# Side-chain swaps in a nanobody against a bacterial nucleotidyl transferase domain

The target, from a bacterial polymerase nucleotidyl transferase domain-containing protein: MSSETRRDEVLAILQQFKDRRGERYGITRIGLFGSVARGDSGPDSDIDVVYETDAPNLFRASHMRQELEEWMGCHVDVIRLRARMNPRLKARIQNEARYVT

The starting nanobody: EVQLVESGGGLVQPGGSLRLSCTASGMIFDDKMMGWYRQAPGNQRELAATINGIGITFYADSVKGRFTISRDKNTVYLQMNSLKPEDTAVYYCHLRQILRSGSQAQYWGQGTQVTVSS

The site combined helical residues, including target Thr5, Glu9, Ala12, Trp71 and Met72, with loops around Asp44 and Gly73 to His75. The nanobody's CDR2 lay against the helices, while CDR3 reached toward the loops. Numbering is sequential along each chain, without an antibody scheme.

All structures and binding outcomes here are computer predictions, and none was measured. Each mutant was built from and compared with the template, meaning the best design up to that point.

## CDR2 and the helical face

The T50Y/N52Y/F58V mutant was predicted to be severely damaging. In the template's CDR2, Thr50 hydrogen-bonded to target Glu9, Asn52 bonded to the backbone of target Trp71, and Phe58 lay across target Thr5, Asp8, Glu9 and Ala12. The mutant had no reliable pose. Tyrosines may have crowded the small polar positions while valine covered too little helix, but the effects could not be separated.

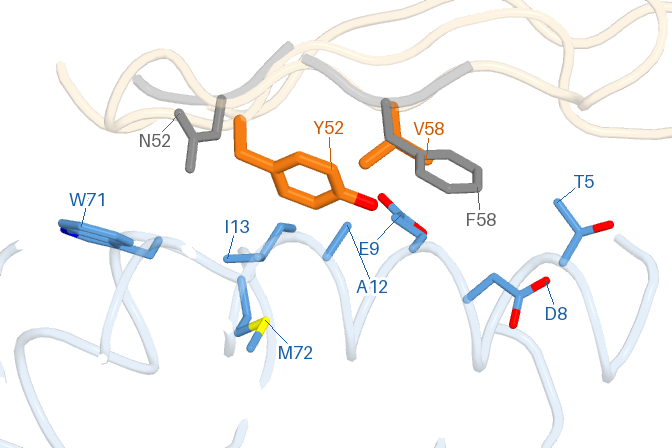
F58V and N52Y laid onto the template's pose, with old side chains gray, new ones orange and target residues, including Glu9, Ala12 and Trp71, blue. Only one of the repeated predictions is pictured each time, with dashes for its possible hydrogen bonds; the text counts only contacts that most of the models share.

F58P/R96Y was strongly disfavored by the calculation. Besides removing the Phe58 ring, it replaced CDR3's Arg96, which had formed a salt bridge with target Glu9 and a hydrogen bond to the target's Met72 backbone. Tyrosine lacks that charge, and proline can distort a strand. Either might explain why no convincing complex emerged.

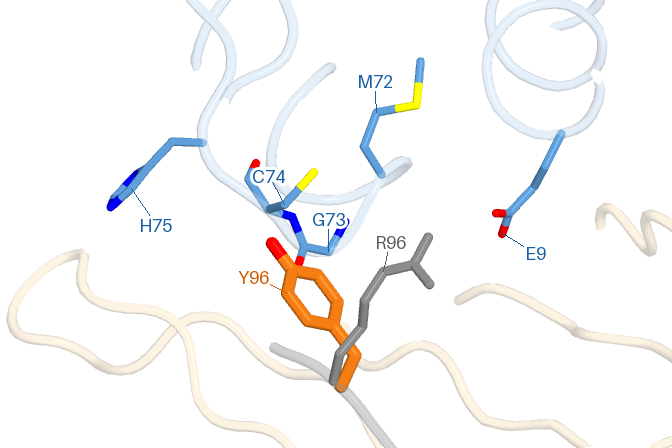
R96Y laid onto the template's pose near target Glu9, Met72 and Gly73.

## CDR3 and the target's loops

Q104S was predicted to be damaging. The binder's Gln104 had hydrogen-bonded to the backbones of target Asp44 and His75 while resting against Cys74 and His75. Serine kept only the Cys74 contact, suggesting that it was too short to bridge the loops.

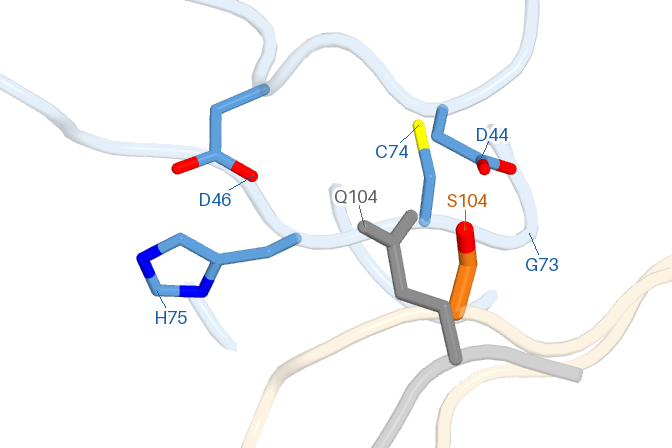
Q104S beside target Asp44, Cys74 and His75.

The calculation heavily disfavored I54K/R96E. The binder's Ile54 had rested on target Trp71, and lysine put a charge at that hydrophobic contact. Glutamate at 96 would face target Glu9, turning attraction into repulsion. With no dependable pose, both explanations remained inferences.

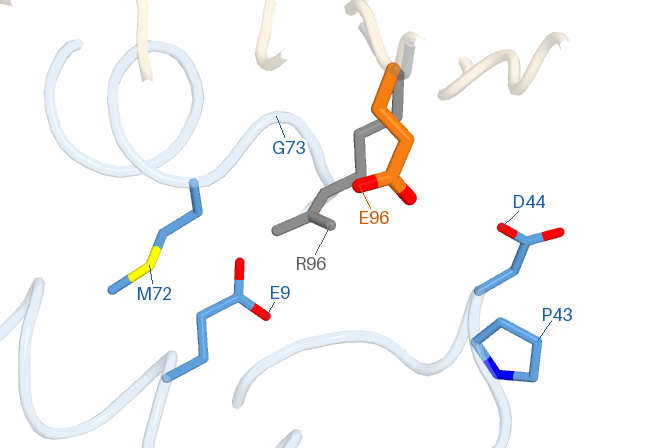
R96E laid onto the template's pose near target Glu9, Pro43 and Met72.

For I98D/Q106I, the prediction was severe damage. In CDR3, Ile98 had packed against target Cys74 and His75, while Gln106 only grazed target Asp44. The mutant could not be placed with confidence. Burying aspartate's charge in place of a hydrocarbon may have been costly, though the swap at 106 could have contributed.

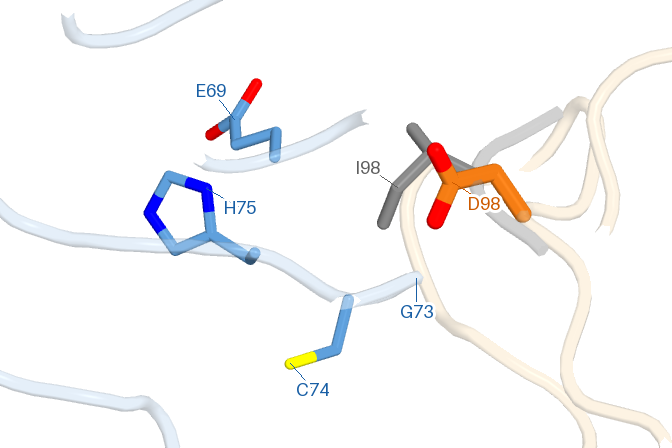
I98D near target Glu69, Cys74 and His75.

Q104Y was strongly disfavored by the calculation. The binder's new tyrosine still bonded to the target's Asp44 backbone and packed against Asp44 and Cys74, and binder Ile98 gained contact with target Glu69. Like serine, however, tyrosine lost the hold on target His75. Its rigid bulk may have added a further penalty.

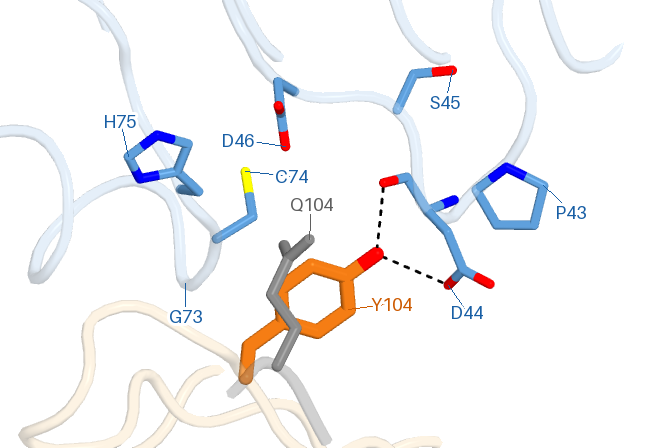
Q104Y among target Asp44, Cys74 and His75.

Q97L was predicted to be advantageous and became the template. At this CDR3 position, glutamine and leucine alike only brushed target Gly73, so the contacts did not explain the gain. Leucine may have helped settle the binder's own loop.

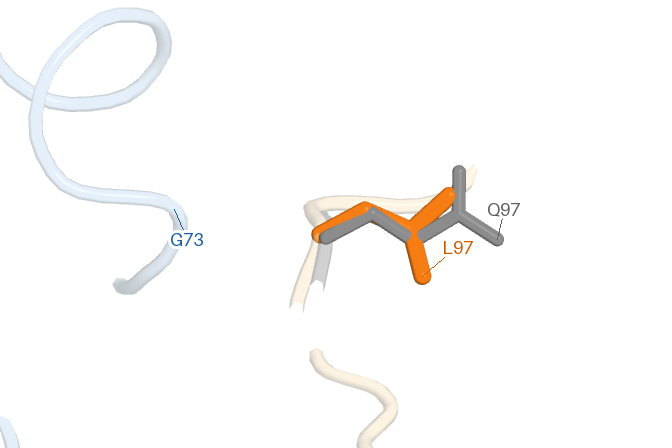
Q97L next to target Gly73.

On its own, R96W was predicted to be highly damaging. The template's Arg96 paired with target Glu9, bonded to the backbones of Pro43 and Met72, and lay against Gly73, despite the nearby positive charge of target Arg6. Tryptophan left no credible pose. This single swap suggested that bulk could not replace arginine's charge and branching hydrogen bonds.

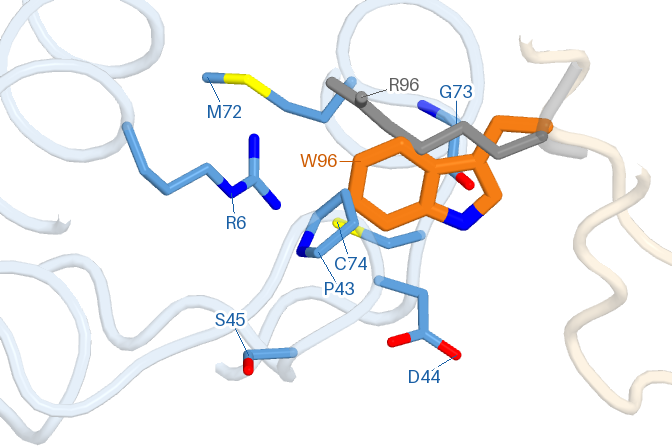
R96W laid onto the template's pose near target Arg6, Pro43 and Met72.

## Packing around Trp71 and Asp44

The calculation came down hard against I54F/F58I. The CDR2 swaps put a ring where isoleucine had met target Trp71 and removed the ring spanning target Thr5 to Ala12. No trustworthy pose remained. Both positions stayed hydrophobic, so shape probably mattered at one or both.

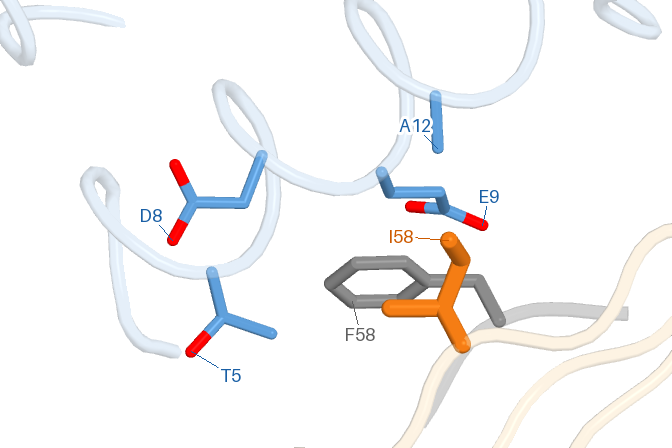
F58I against target Thr5, Asp8, Glu9 and Ala12.

I54V/T57I was favored by the calculation, and both swaps were carried forward. The binder's Val54 kept the packing on target Trp71, while neither threonine nor isoleucine at 57 touched the target consistently. A snugger fit or a steadier CDR2 was possible, but the contacts did not show which swap helped.

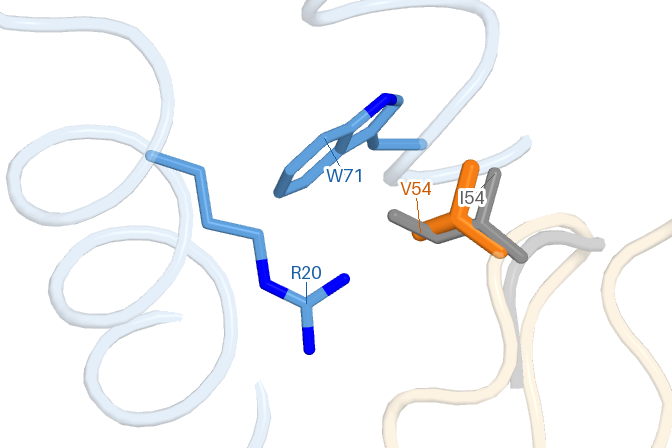
I54V beside target Arg20 and Trp71.

Q104L/Q106I was predicted to be damaging. Binder Gln106 by now hydrogen-bonded to target Asp44, alongside Gln104's bonds to the Asp44 and His75 backbones. The nonpolar replacements both touched Asp44, and Leu104 met Cys74, but neither side chain could hydrogen-bond, a likely reason for the decline. Binder Arg96 gained a bond to the target's Gly73 backbone, while Leu97 lost its backbone bond there and framework Tyr37 left target Pro43.

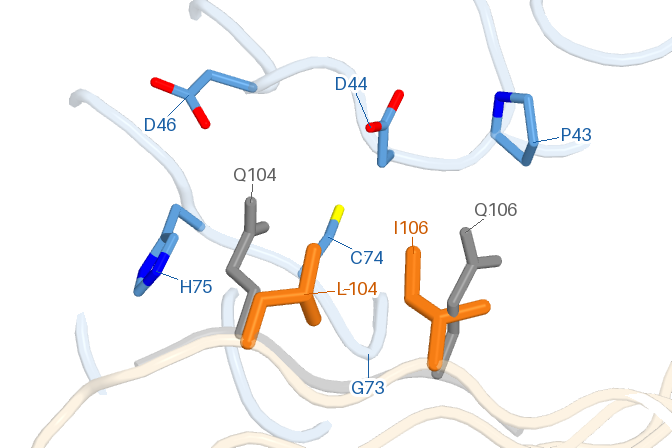
Q104L and Q106I near target Asp44, Cys74 and His75.

I56V was predicted to be tolerated, with little change, and the template kept isoleucine. The shorter CDR2 side chain still met target Ile13, Gln16 and Trp71 but no longer reached Arg20, which instead bonded to the binder's Val54 backbone. That bond may have offset the lost packing, which also included binder Tyr37 on target Pro43 and binder Thr50 on target Glu9.

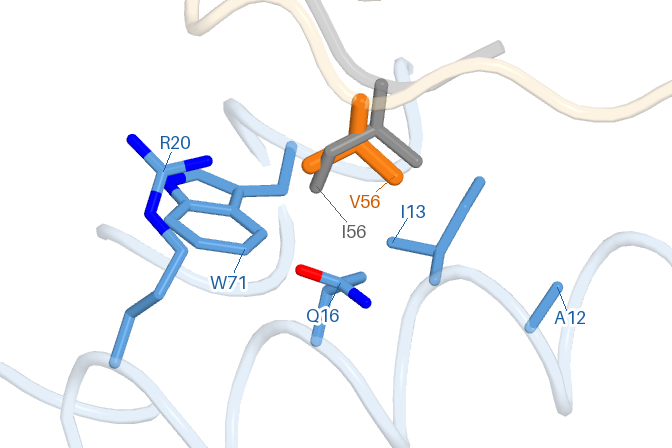
I56V among target Ile13, Gln16, Arg20 and Trp71.

## CDR1 and the stretch from Glu70 to His75

The D31N/M33V/I98V mutant was predicted to be advantageous and became the template. In CDR1, Asp31 had made no lasting contact, whereas Asn31 settled against target Glu70, plausibly because the charge repulsion was gone. Binder Val33 retained methionine's contact with target Met72, and Val98 kept target Cys74 and His75 while giving up Gly73. Binder His94 also gained contact with target Pro43. The benefit could be assigned only to the swaps together.

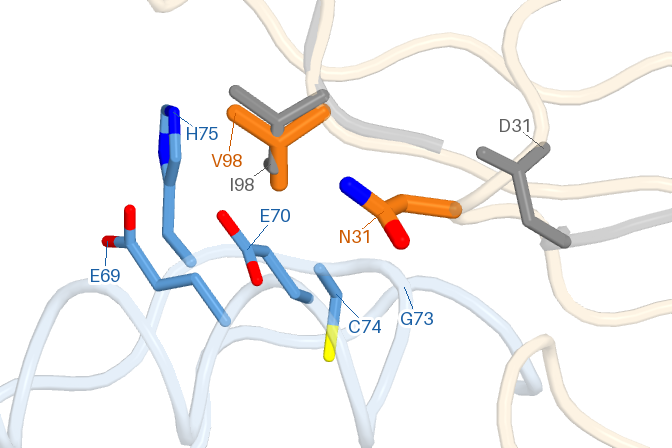
I98V and D31N near target Glu70, Cys74 and His75.

V33T/R96K/V98P was sharply disfavored by the calculation. It put a hydroxyl at the contact with target Met72, a proline at the contact with Cys74 and His75, and lysine in place of the binder's arginine. No pose was reliable. Lysine keeps the charge but lacks arginine's broad hydrogen-bonding head, although either accompanying swap could also have been responsible.

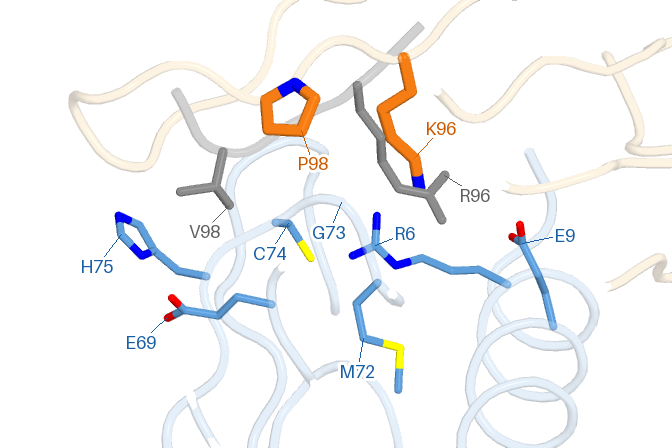
R96K and V98P near target Glu9, Met72 and His75.

With N31I, the predicted damage was large. Isoleucine lost asparagine's contact with target Glu70, and the interface shifted: binder Lys32 paired with Glu70 and touched Gly73, but binder Asp30 also came near Glu70's negative charge. The binder lost Arg96's salt bridge to target Glu9, along with Phe58's contact with Thr5 and His94's with Pro43. A neutral polar residue at 31 appeared to help maintain the wider arrangement.

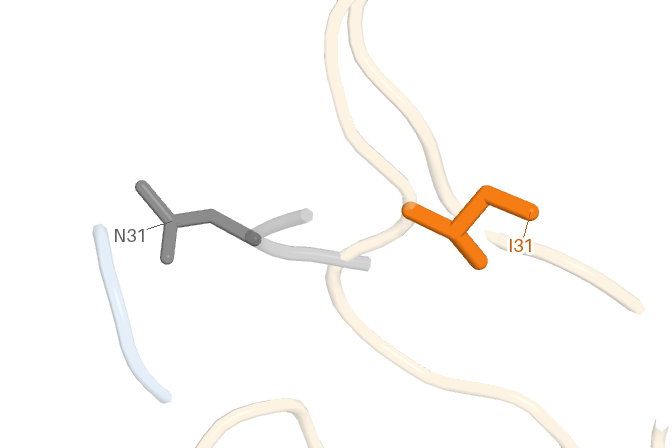
N31I with the old binder laid onto the new pose, where no target residue is close enough to be drawn.

## The helical face and CDR3 together

F58L/L97E/G102Y was predicted to be very damaging. Binder Leu58 touched target Glu9, Ala12 and Ile13 but not Thr5 or Asp8. Glu97 lost leucine's backbone bond with target Gly73, while Tyr102 kept glycine's backbone bond to target His75 and added packing there.

The framework shifted too, with Tyr37 leaving target Pro43 for Met1 and Glu9, and Gln44 bonding to target Ser2. Binder Leu47 lost target Thr5, and Thr50 lost its bond to Glu9. The new contacts apparently did not compensate, though no single swap could be blamed.

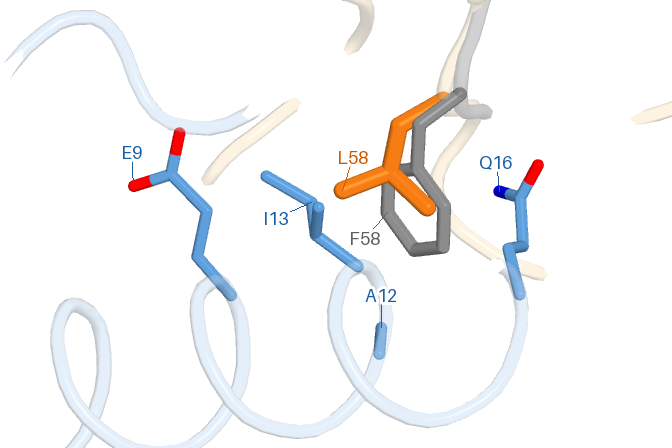
F58L with the old binder laid onto the new pose, near target Glu9, Ala12 and Ile13.

## What the target wants from a binder

The best design overall carried D31N/M33V/I54V/T57I/Q97L/I98V. It was strongly favored over the start by the calculation, with a confidently modelled interface.

Its sequence: EVQLVESGGGLVQPGGSLRLSCTASGMIFDNKVMGWYRQAPGNQRELAATINGVGIIFYADSVKGRFTISRDKNTVYLQMNSLKPEDTAVYYCHLRLVLRSGSQAQYWGQGTQVTVSS

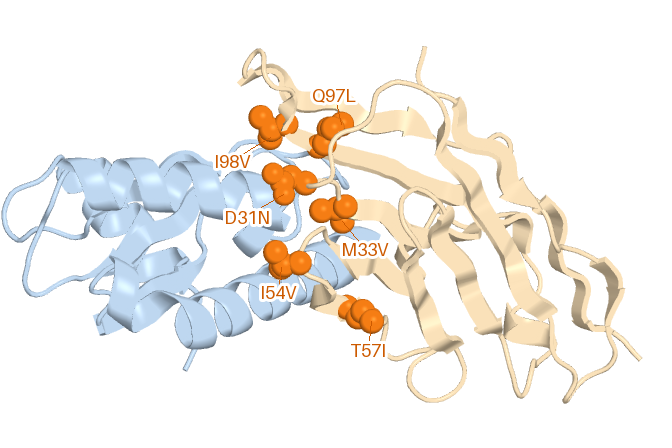
The final complex, with the target pale blue, the binder pale orange and side chains that differ from the start as orange spheres.

The predictions favored a polar core. Binder Arg96 linked target Glu9 to nearby backbone groups, and Gln104 bridged the target's Asp44 and His75 loops. Neutral Asn31 suited the position beside target Glu70. Single swaps supported all three choices. Binder Thr50, Asn52 and Gln106 supplied further hydrogen bonds to target Glu9, Trp71 and Asp44, respectively, but were never tested alone.

Around that core, the predictions favored compact hydrophobic side chains: valines at binder positions 33, 54 and 98 against target Met72, Trp71 and Cys74/His75, isoleucine or valine at 56, and leucine at 97. Phe58's broad ring covered the helix from target Thr5 to Ala12, and every mutant lacking it fared badly, though each carried other swaps.

The calculations argued against replacing Arg96, making position 104 short or bulky, and putting isoleucine at 31. More tentatively, they discouraged stripping the amides from 104 and 106, or adding charges or proline at the hydrophobic contacts.